The target is an S1 motif domain-containing protein from Terrisporobacter, and the binder is a 93-residue minibinder built mainly from helices. S1 domains are best known for binding RNA.

Target sequence: MIIKYTEEDIVSMEIMNKIFCKGTIMTIGGDRIPLKLPGTYILELGYEGNKYEINDKEIFDSYEVGQFIKLKLVESLDQNRNIIKYDLLKLK

Starting binder sequence: DEEEREEEELNQFLDEMMRYPRSQARELFEELRKYFRVKMRRLRRRYSRESREFRRFRRMFNRIFRRIEEIVRKMGLEREIREILREIRRIIQ

Folding the sequences together gives this model.
Amino acid sequence: MIIKYTEEDIVSMEIMNKIFCKGTIMTIGGDRIPLKLPGTYILELGYEGNKYEINDKEIFDSYEVGQFIKLKLVESLDQNRNIIKYDLLKLK
Amino acid sequence: DEEEREEEELNQFLDEMMRYPRSQARELFEELRKYFRVKMRRLRRRYSRESREFRRFRRMFNRIFRRIEEIVRKMGLEREIREILREIRRIIQ
Repeated sequence: MIIKYTEEDIVSMEIMNKIFCKGTIMTIGGDRIPLKLPGTYILELGYEGNKYEINDKEIFDSYEVGQFIKLKLVESLDQNRNIIKYDLLKLK
Repeated sequence: DEEEREEEELNQFLDEMMRYPRSQARELFEELRKYFRVKMRRLRRRYSRESREFRRFRRMFNRIFRRIEEIVRKMGLEREIREILREIRRIIQ
């Protein structure tokens, strides 16, 4: 997939779900092999029929499911304007 | 019992990974692949393939792999991590 366009806008997204996982490193067995379990503060967001994610403790702690949050949405698009990737940035 | 403790701890890791959203799944299966690469390398240096100890670990790893396949099916990830699963199976052989 080749990026042809980058677009950004400030959008209002609905919080659809919140997922908390505590991060840790598990050392396995007598050889003490470390396996990483990442810490997450994930909000699943809805906007114009698309699903987005942000992993952010401050937002996680401040918002609840059903509320709306304003974020800067940056999207990278291919030549047919399909979304290849996105980023969500906090506003001050 | 070394392999019994190892199985218990691997199952704890699998229990915890089930709590993660699908977006995190590849990273977690990559951790499992790393585990099997390191562990099998060390077991092959320590034991003959025909040894009772090596065969006990291999049987335990096959039990863990069957659970990994179940998790992949439950999470709907068969296509996304197919290559990682194939590699883990090759490592365990």

In the starting design, two binder helices lie against strands and loops of the target. On helix 1, the binder's F13 packs on the target's M26, L35 and L37, while E9 hydrogen-bonds to the backbone of G29. Near the end of that helix, Y20 rests on C21, L37, P38 and T40, and P21 touches I19 and I42. A short loop carries S23 and Q24 past E53, T40 and I42. On helix 2, Y35 and V38 cover the greasy I33, and K39 and R42 reach the acidic D31. The target thus offers oily patches edged with charge and exposed backbone. These poses and binding effects are all computed estimates, and only experiments could confirm them.

The first candidate carries E27Q/K39P, both on helix 2. It scores about level with the starting design, which stays the running best. Q27 nearly loses its touch on the target's P38, and P39 keeps I33 but gives up the salt bridge with D31. Since R42 also drops its hydrogen bond to the D31 backbone, the model seems to tolerate weaker contact with this acidic residue, at least in this pairing.

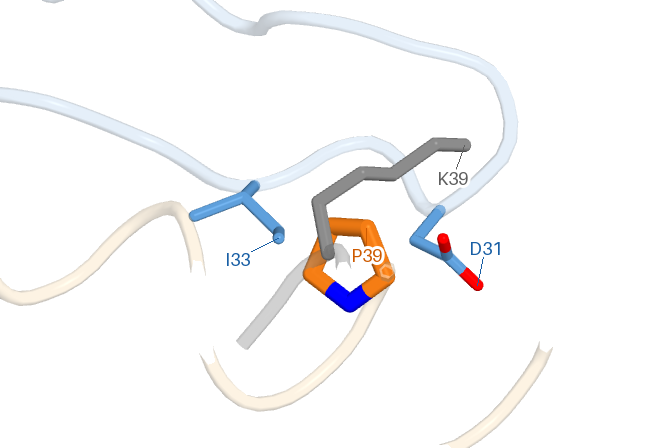
Close-up of K39P, with the old side chain in gray, the new one in orange and the target's D31 and I33 in blue. Throughout, dashed lines are the polar contacts of just the one model drawn; the text counts only contacts that most of the models share.

Y20F/P21Y changes two neighbors at the end of helix 1. The candidate scores above the running best and replaces it. The pose shifts: Y21 now covers L37, P38 and T40, much as Y20 did, while F20 packs on T40, I42, E53 and N55. R22 also gains a salt bridge with the target's D87. Two aromatic side chains now share the work, a plausible reason for the gain, though the mutations are not separated.

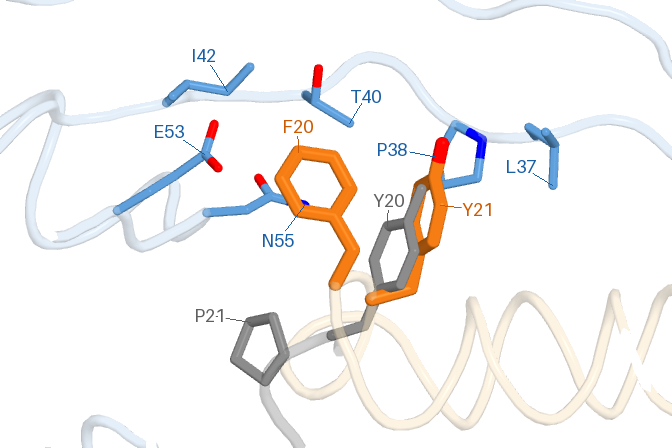
Close-up of Y20F/P21Y beside the target's L37, P38, T40, I42, E53 and N55.

E9L/F13P alters the middle of helix 1, where E9 bonds to the G29 backbone and F13 packs on M26, I28 and L35. The pair is expected to hurt badly, so the running best stands. The model gives no dependable placement for either new residue. Proline fits poorly inside a helix, which may be part of the trouble, but the loss of E9 could matter too.

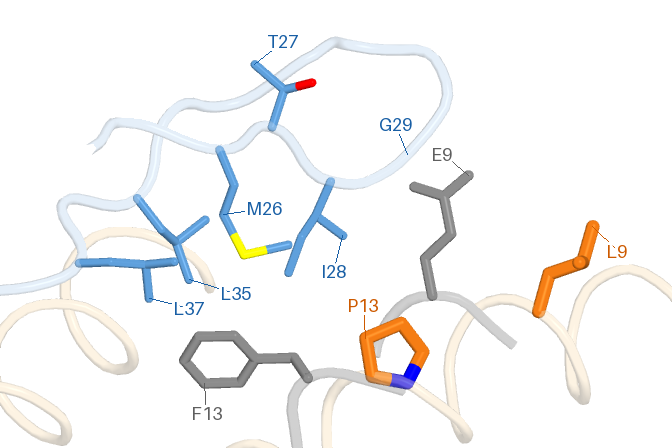
Close-up of E9L/F13P near the target's M26, I28, G29 and L35.

L10N/F20A trims two oily side chains on helix 1. This candidate scores below the running best and is set aside. N10 has no lasting contact where L10 packed on I28, and A20 keeps only a hydrogen bond from its own backbone to N55. The ring's contacts with T40, I42, E53 and N55 are gone. Less buried oily surface probably explains the drop, without showing which mutation costs more.

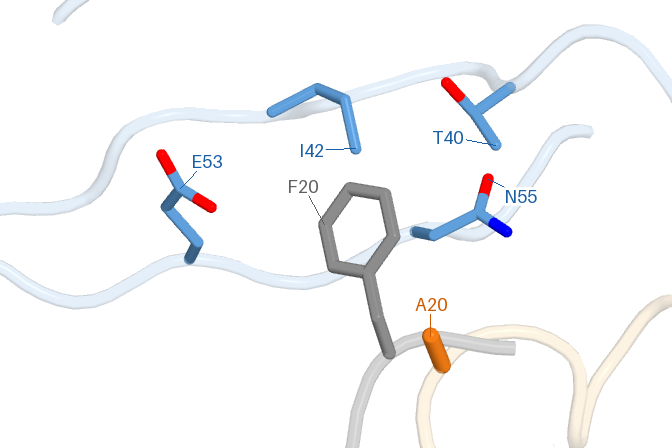
Close-up of F20A beside the target's T40, I42, E53 and N55.

Q24K, a single mutation in the loop, is expected to hurt, and the running best is unchanged. Q24 touches P38 and hydrogen-bonds to both N55 and the G39 backbone; K24 retains only P38. A neutral amide seems to suit this polar spot better than a charged amine. F20 nearby also loses its contact with I42 and its backbone bond to N55.

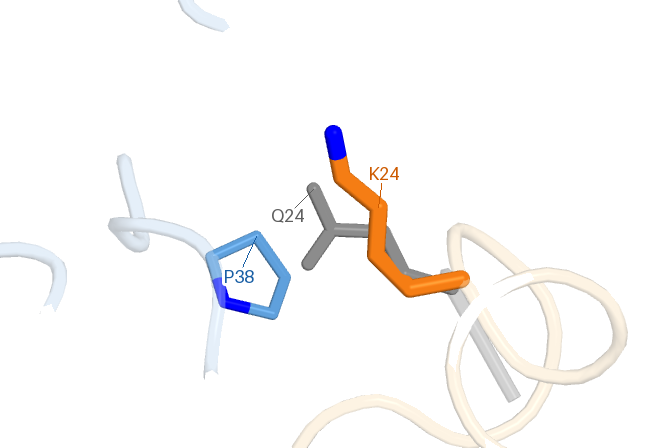
Close-up of Q24K beside the target's P38.

E9Q/E27R removes a negative charge from each helix and adds a positive one on helix 2. It scores far below the running best, which is kept. Yet Q9 still bonds to the G29 backbone and even packs on I28, and R27 still rests on P38. The visible losses lie elsewhere, where F20 comes away from T40 and N55. The local contacts don't account for so large a fall, and the blame can't be divided.

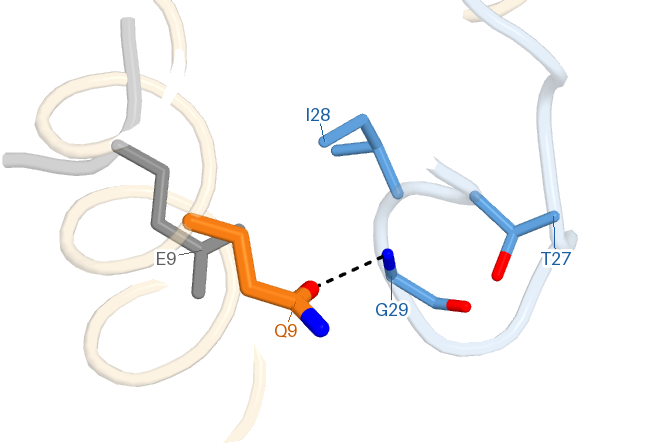
Close-up of E9Q near the target's T27, I28 and G29.

L10W/F20W puts larger aromatic side chains at two helix 1 positions. The candidate scores above the running best and takes its place. W10 stays on I28, as L10 did. W20 gives up T40 but adds I54 to its contacts with I42, E53 and N55, and keeps the backbone bond to N55. R22 gains a hydrogen bond to the L88 backbone. The broader aromatic surface may help, but the two tryptophans are not tested apart.

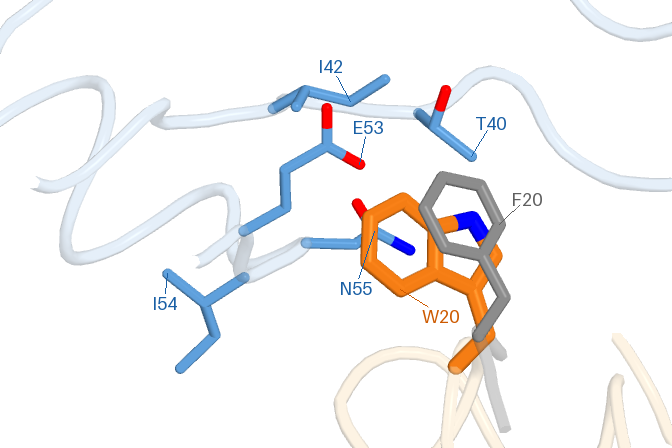
Close-up of F20W among the target's T40, I42, E53, I54 and N55.

Y21T/K39Y changes one residue on each helix. It is expected to hurt severely, so it is not carried forward. T21 leaves L37, P38 and T40 for N55, and W20 loses I42, E53 and I54. Y39 holds I33 but not the salt bridge with D31. A small side chain cannot replace tyrosine's surface, a likely contributor, though K39Y may add to the damage.

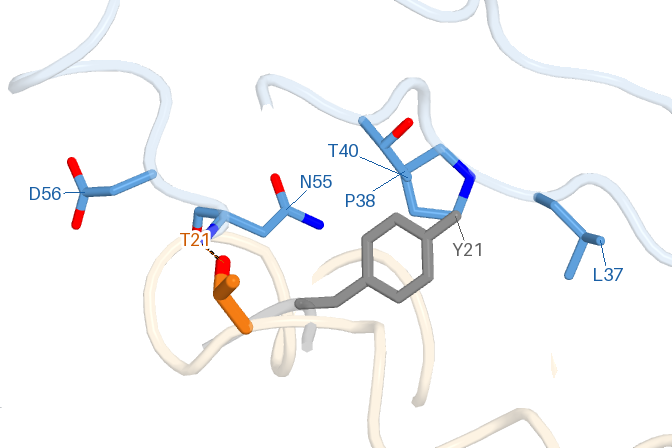
Close-up of Y21T beside the target's L37, P38, T40, N55 and D56.

Y21A tests that tyrosine alone. The candidate scores far below the running best, which remains in place. A21 has no lasting contact with the target, and W20 slides toward L37 and P38, leaving I42, E53 and I54. With nothing else mutated, the result points to the bulk of Y21 as important, both for its own contacts and perhaps for holding W20 in place.

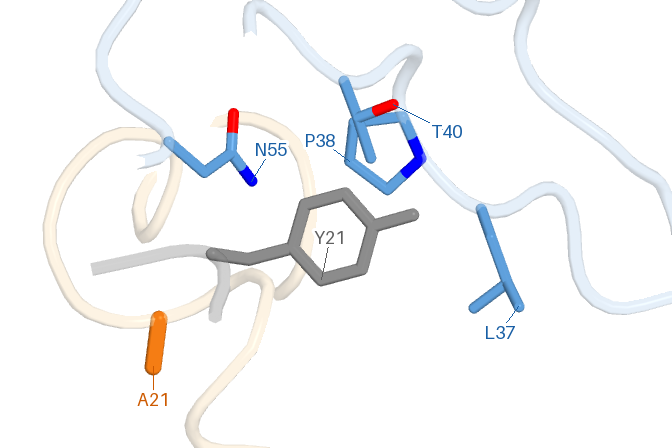
Close-up of Y21A beside the target's L37, P38, T40 and N55.

R19K/E31R keeps a positive charge on helix 1 and reverses a negative one on helix 2. The effect is expected to be strongly harmful, and the running best stays. R19 had packed on D87 and E31 on K36; neither replacement has a dependable modelled position. R31 would bring like charge toward K36, a reasonable suspicion, but R19K could also contribute.

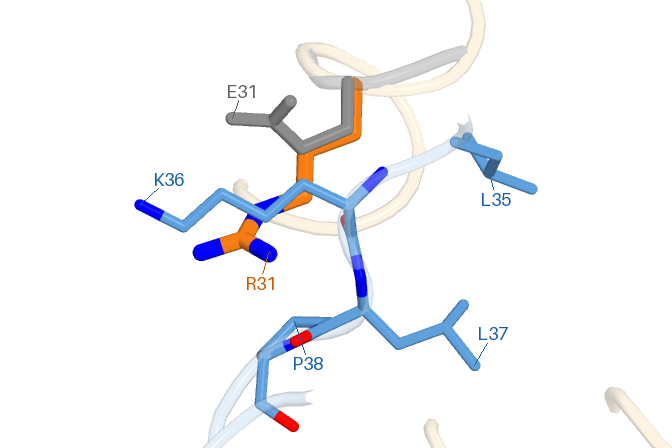
Close-up of E31R near the target's L35, K36, L37 and P38.

W10F/Y21W exchanges aromatic residues at two helix 1 positions. Far below the running best, this candidate is dropped. F10 still packs on I28, but W21 has no lasting contact where Y21 covered L37, P38 and T40. W20 also loses I54, and R22 its bond to the L88 backbone. Tryptophan's different size and shape may not suit position 21, though W10F remains a possible contributor.

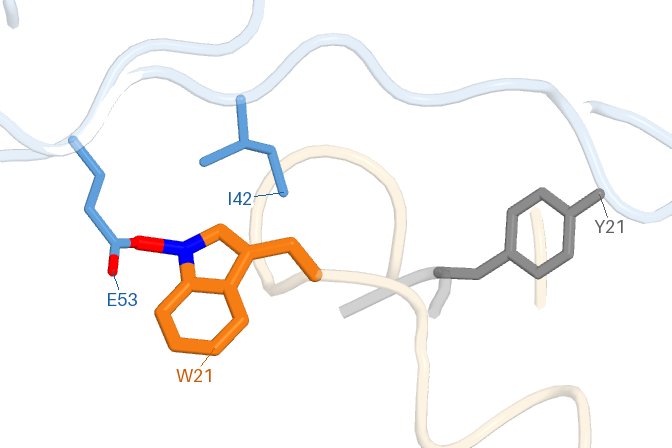
Close-up of Y21W near the target's I42 and E53.

F13V shortens an oily side chain on helix 1. It scores above the running best and is carried forward. V13 keeps M26 but loses I28 and L35, so its own contacts don't explain the gain. Elsewhere, the side chain of Y21 gains a hydrogen bond to the P38 backbone. That extra polar contact may be part of the benefit; how the smaller residue brings it about is unclear.

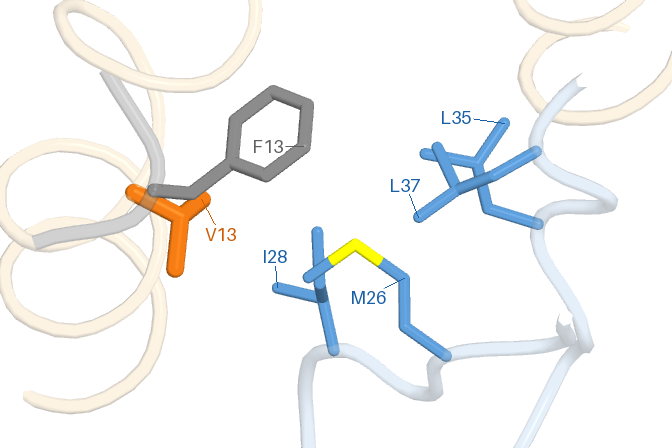
Close-up of F13V near the target's M26, I28, L35 and L37.

Y21F removes only the tyrosine's hydroxyl group. The candidate scores far below the running best, which is retained. F21 cannot make the side-chain hydrogen bond to the P38 backbone, and in the model it also leaves L37, P38 and T40. R19 loses D87 as well. The hydroxyl therefore appears to matter, although the wider shift means the missing bond may not be the whole cost.

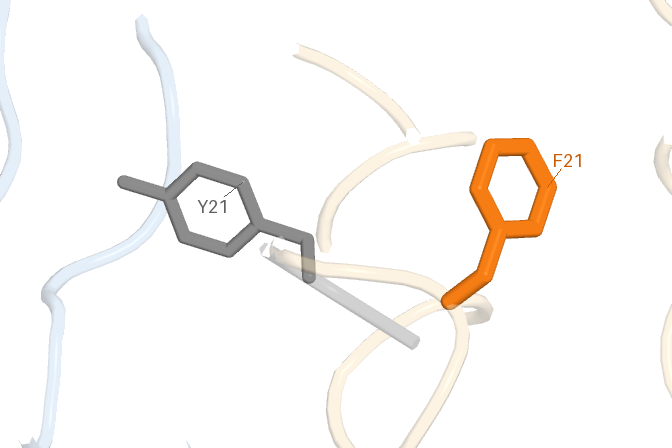
Close-up of Y21F, showing the old and new side chains of the binder.

Y21K/R42V adds a charge on helix 1 and removes one from helix 2. It is expected to hurt greatly, and the running best holds. K21 has no lasting contact with the target, and V42 keeps I33 but not the bond to the D31 backbone. R19 also loses D87. A charged chain is a poor substitute for an aromatic one against L37 and P38, though R42V clouds the verdict.

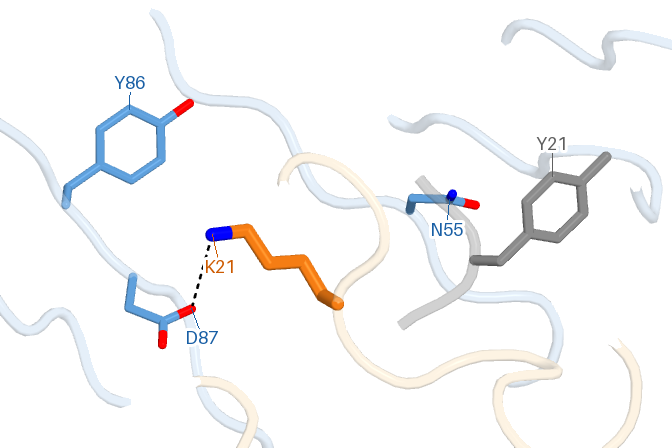
Close-up of Y21K near the target's N55, Y86 and D87.

R19Y, a single mutation on helix 1, scores below the running best and is not kept. R19 packs on D87 and forms a salt bridge with it; Y19 has no lasting contact there. W20 also loses E53 and I54. Tyrosine has no positive charge to pair with the acidic D87, which probably accounts for some of the loss.

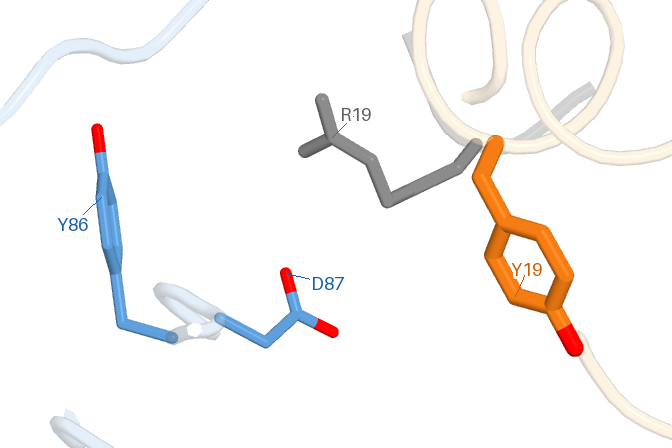
Close-up of R19Y near the target's Y86 and D87.

W10F/L32M makes two modest-looking oily swaps, one on each helix. The candidate nevertheless scores far below the running best, which is unchanged. F10 still packs on I28, while M32 almost loses L35. E6 also ends up near D31, where like charges meet. These small differences hardly explain so large a drop, and neither mutation can be singled out.

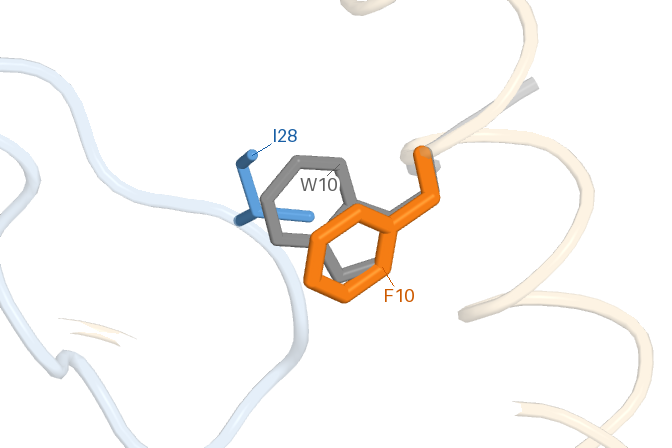
Close-up of W10F beside the target's I28.

Y21W/R42K keeps an aromatic residue on helix 1 and a positive charge on helix 2. It is expected to hurt badly and is rejected. Here W21 retains every listed contact of Y21, including the side-chain bond to the P38 backbone. K42 loses its bond to the D31 backbone, and W20 loses I42. The contacts offer only a partial account, and the two mutations remain entangled.

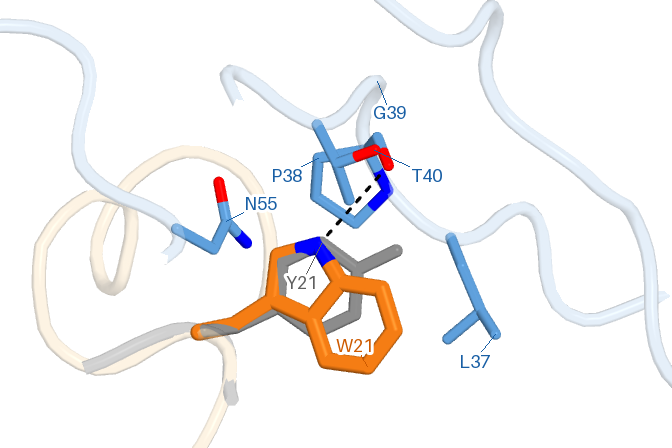
Close-up of Y21W beside the target's L37, P38, G39, T40 and N55.

The overall best is the design that F13V produced, carrying Y20F/P21Y, then L10W/F20W, then F13V. It scores far above the starting design.

Final binder sequence: DEEEREEEEWNQVLDEMMRWYRSQARELFEELRKYFRVKMRRLRRRYSRESREFRRFRRMFNRIFRRIEEIVRKMGLEREIREILREIRRIIQ

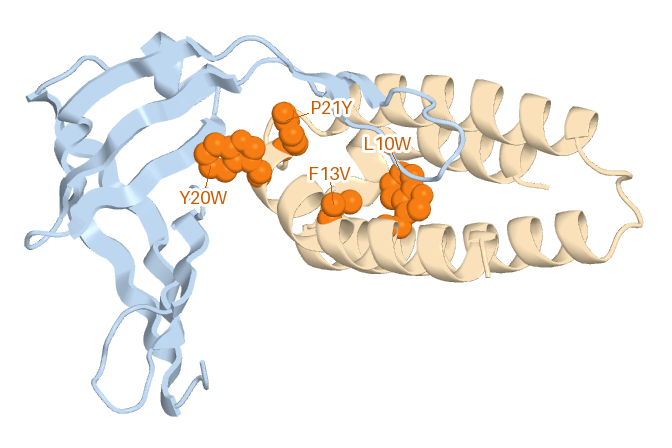
The whole final complex, with the target in pale blue, the binder in pale orange and the side chains that differ from the start as orange spheres.

For this target, the predictions favor a binder whose helix 1 ends in a closely fitted cluster. Position 21 is the clearest case. Tyrosine covers L37, P38 and T40 and bonds to the P38 backbone, and both single mutations, to alanine and to phenylalanine, are strongly disfavored. Threonine, lysine and tryptophan also fare badly there, though always with a partner mutation. Beside it, position 20 favors a large aromatic residue against I42, E53, I54 and N55; tryptophan belongs to the best design, but its gain came jointly with W10.

Around this cluster, charge and polarity need matching. Position 19 wants arginine facing the acidic D87, since tyrosine alone is worse and lysine fails in a pair. Position 24 wants glutamine, whose neutral amide serves N55 and the G39 backbone better than lysine does. Position 31 probably prefers glutamate near K36, and position 9 glutamate near G29, but neither was tested alone.

Along the oily stretch, position 13 favors compact valine over phenylalanine, while proline there did badly together with E9L. Tryptophan at position 10 sits well on I28, though its own share is unsettled. On helix 2, Y35 and V38 cover I33, and K39 and R42 face D31. Position 39 may be more forgiving, as K39P with E27Q made little difference, but K39Y appeared in a much poorer pair. What the predictions advise against is shrinking or charging position 21, taking the positive charge away from D87, and assuming that a similar-looking side chain, or one that keeps its contacts, will do as well.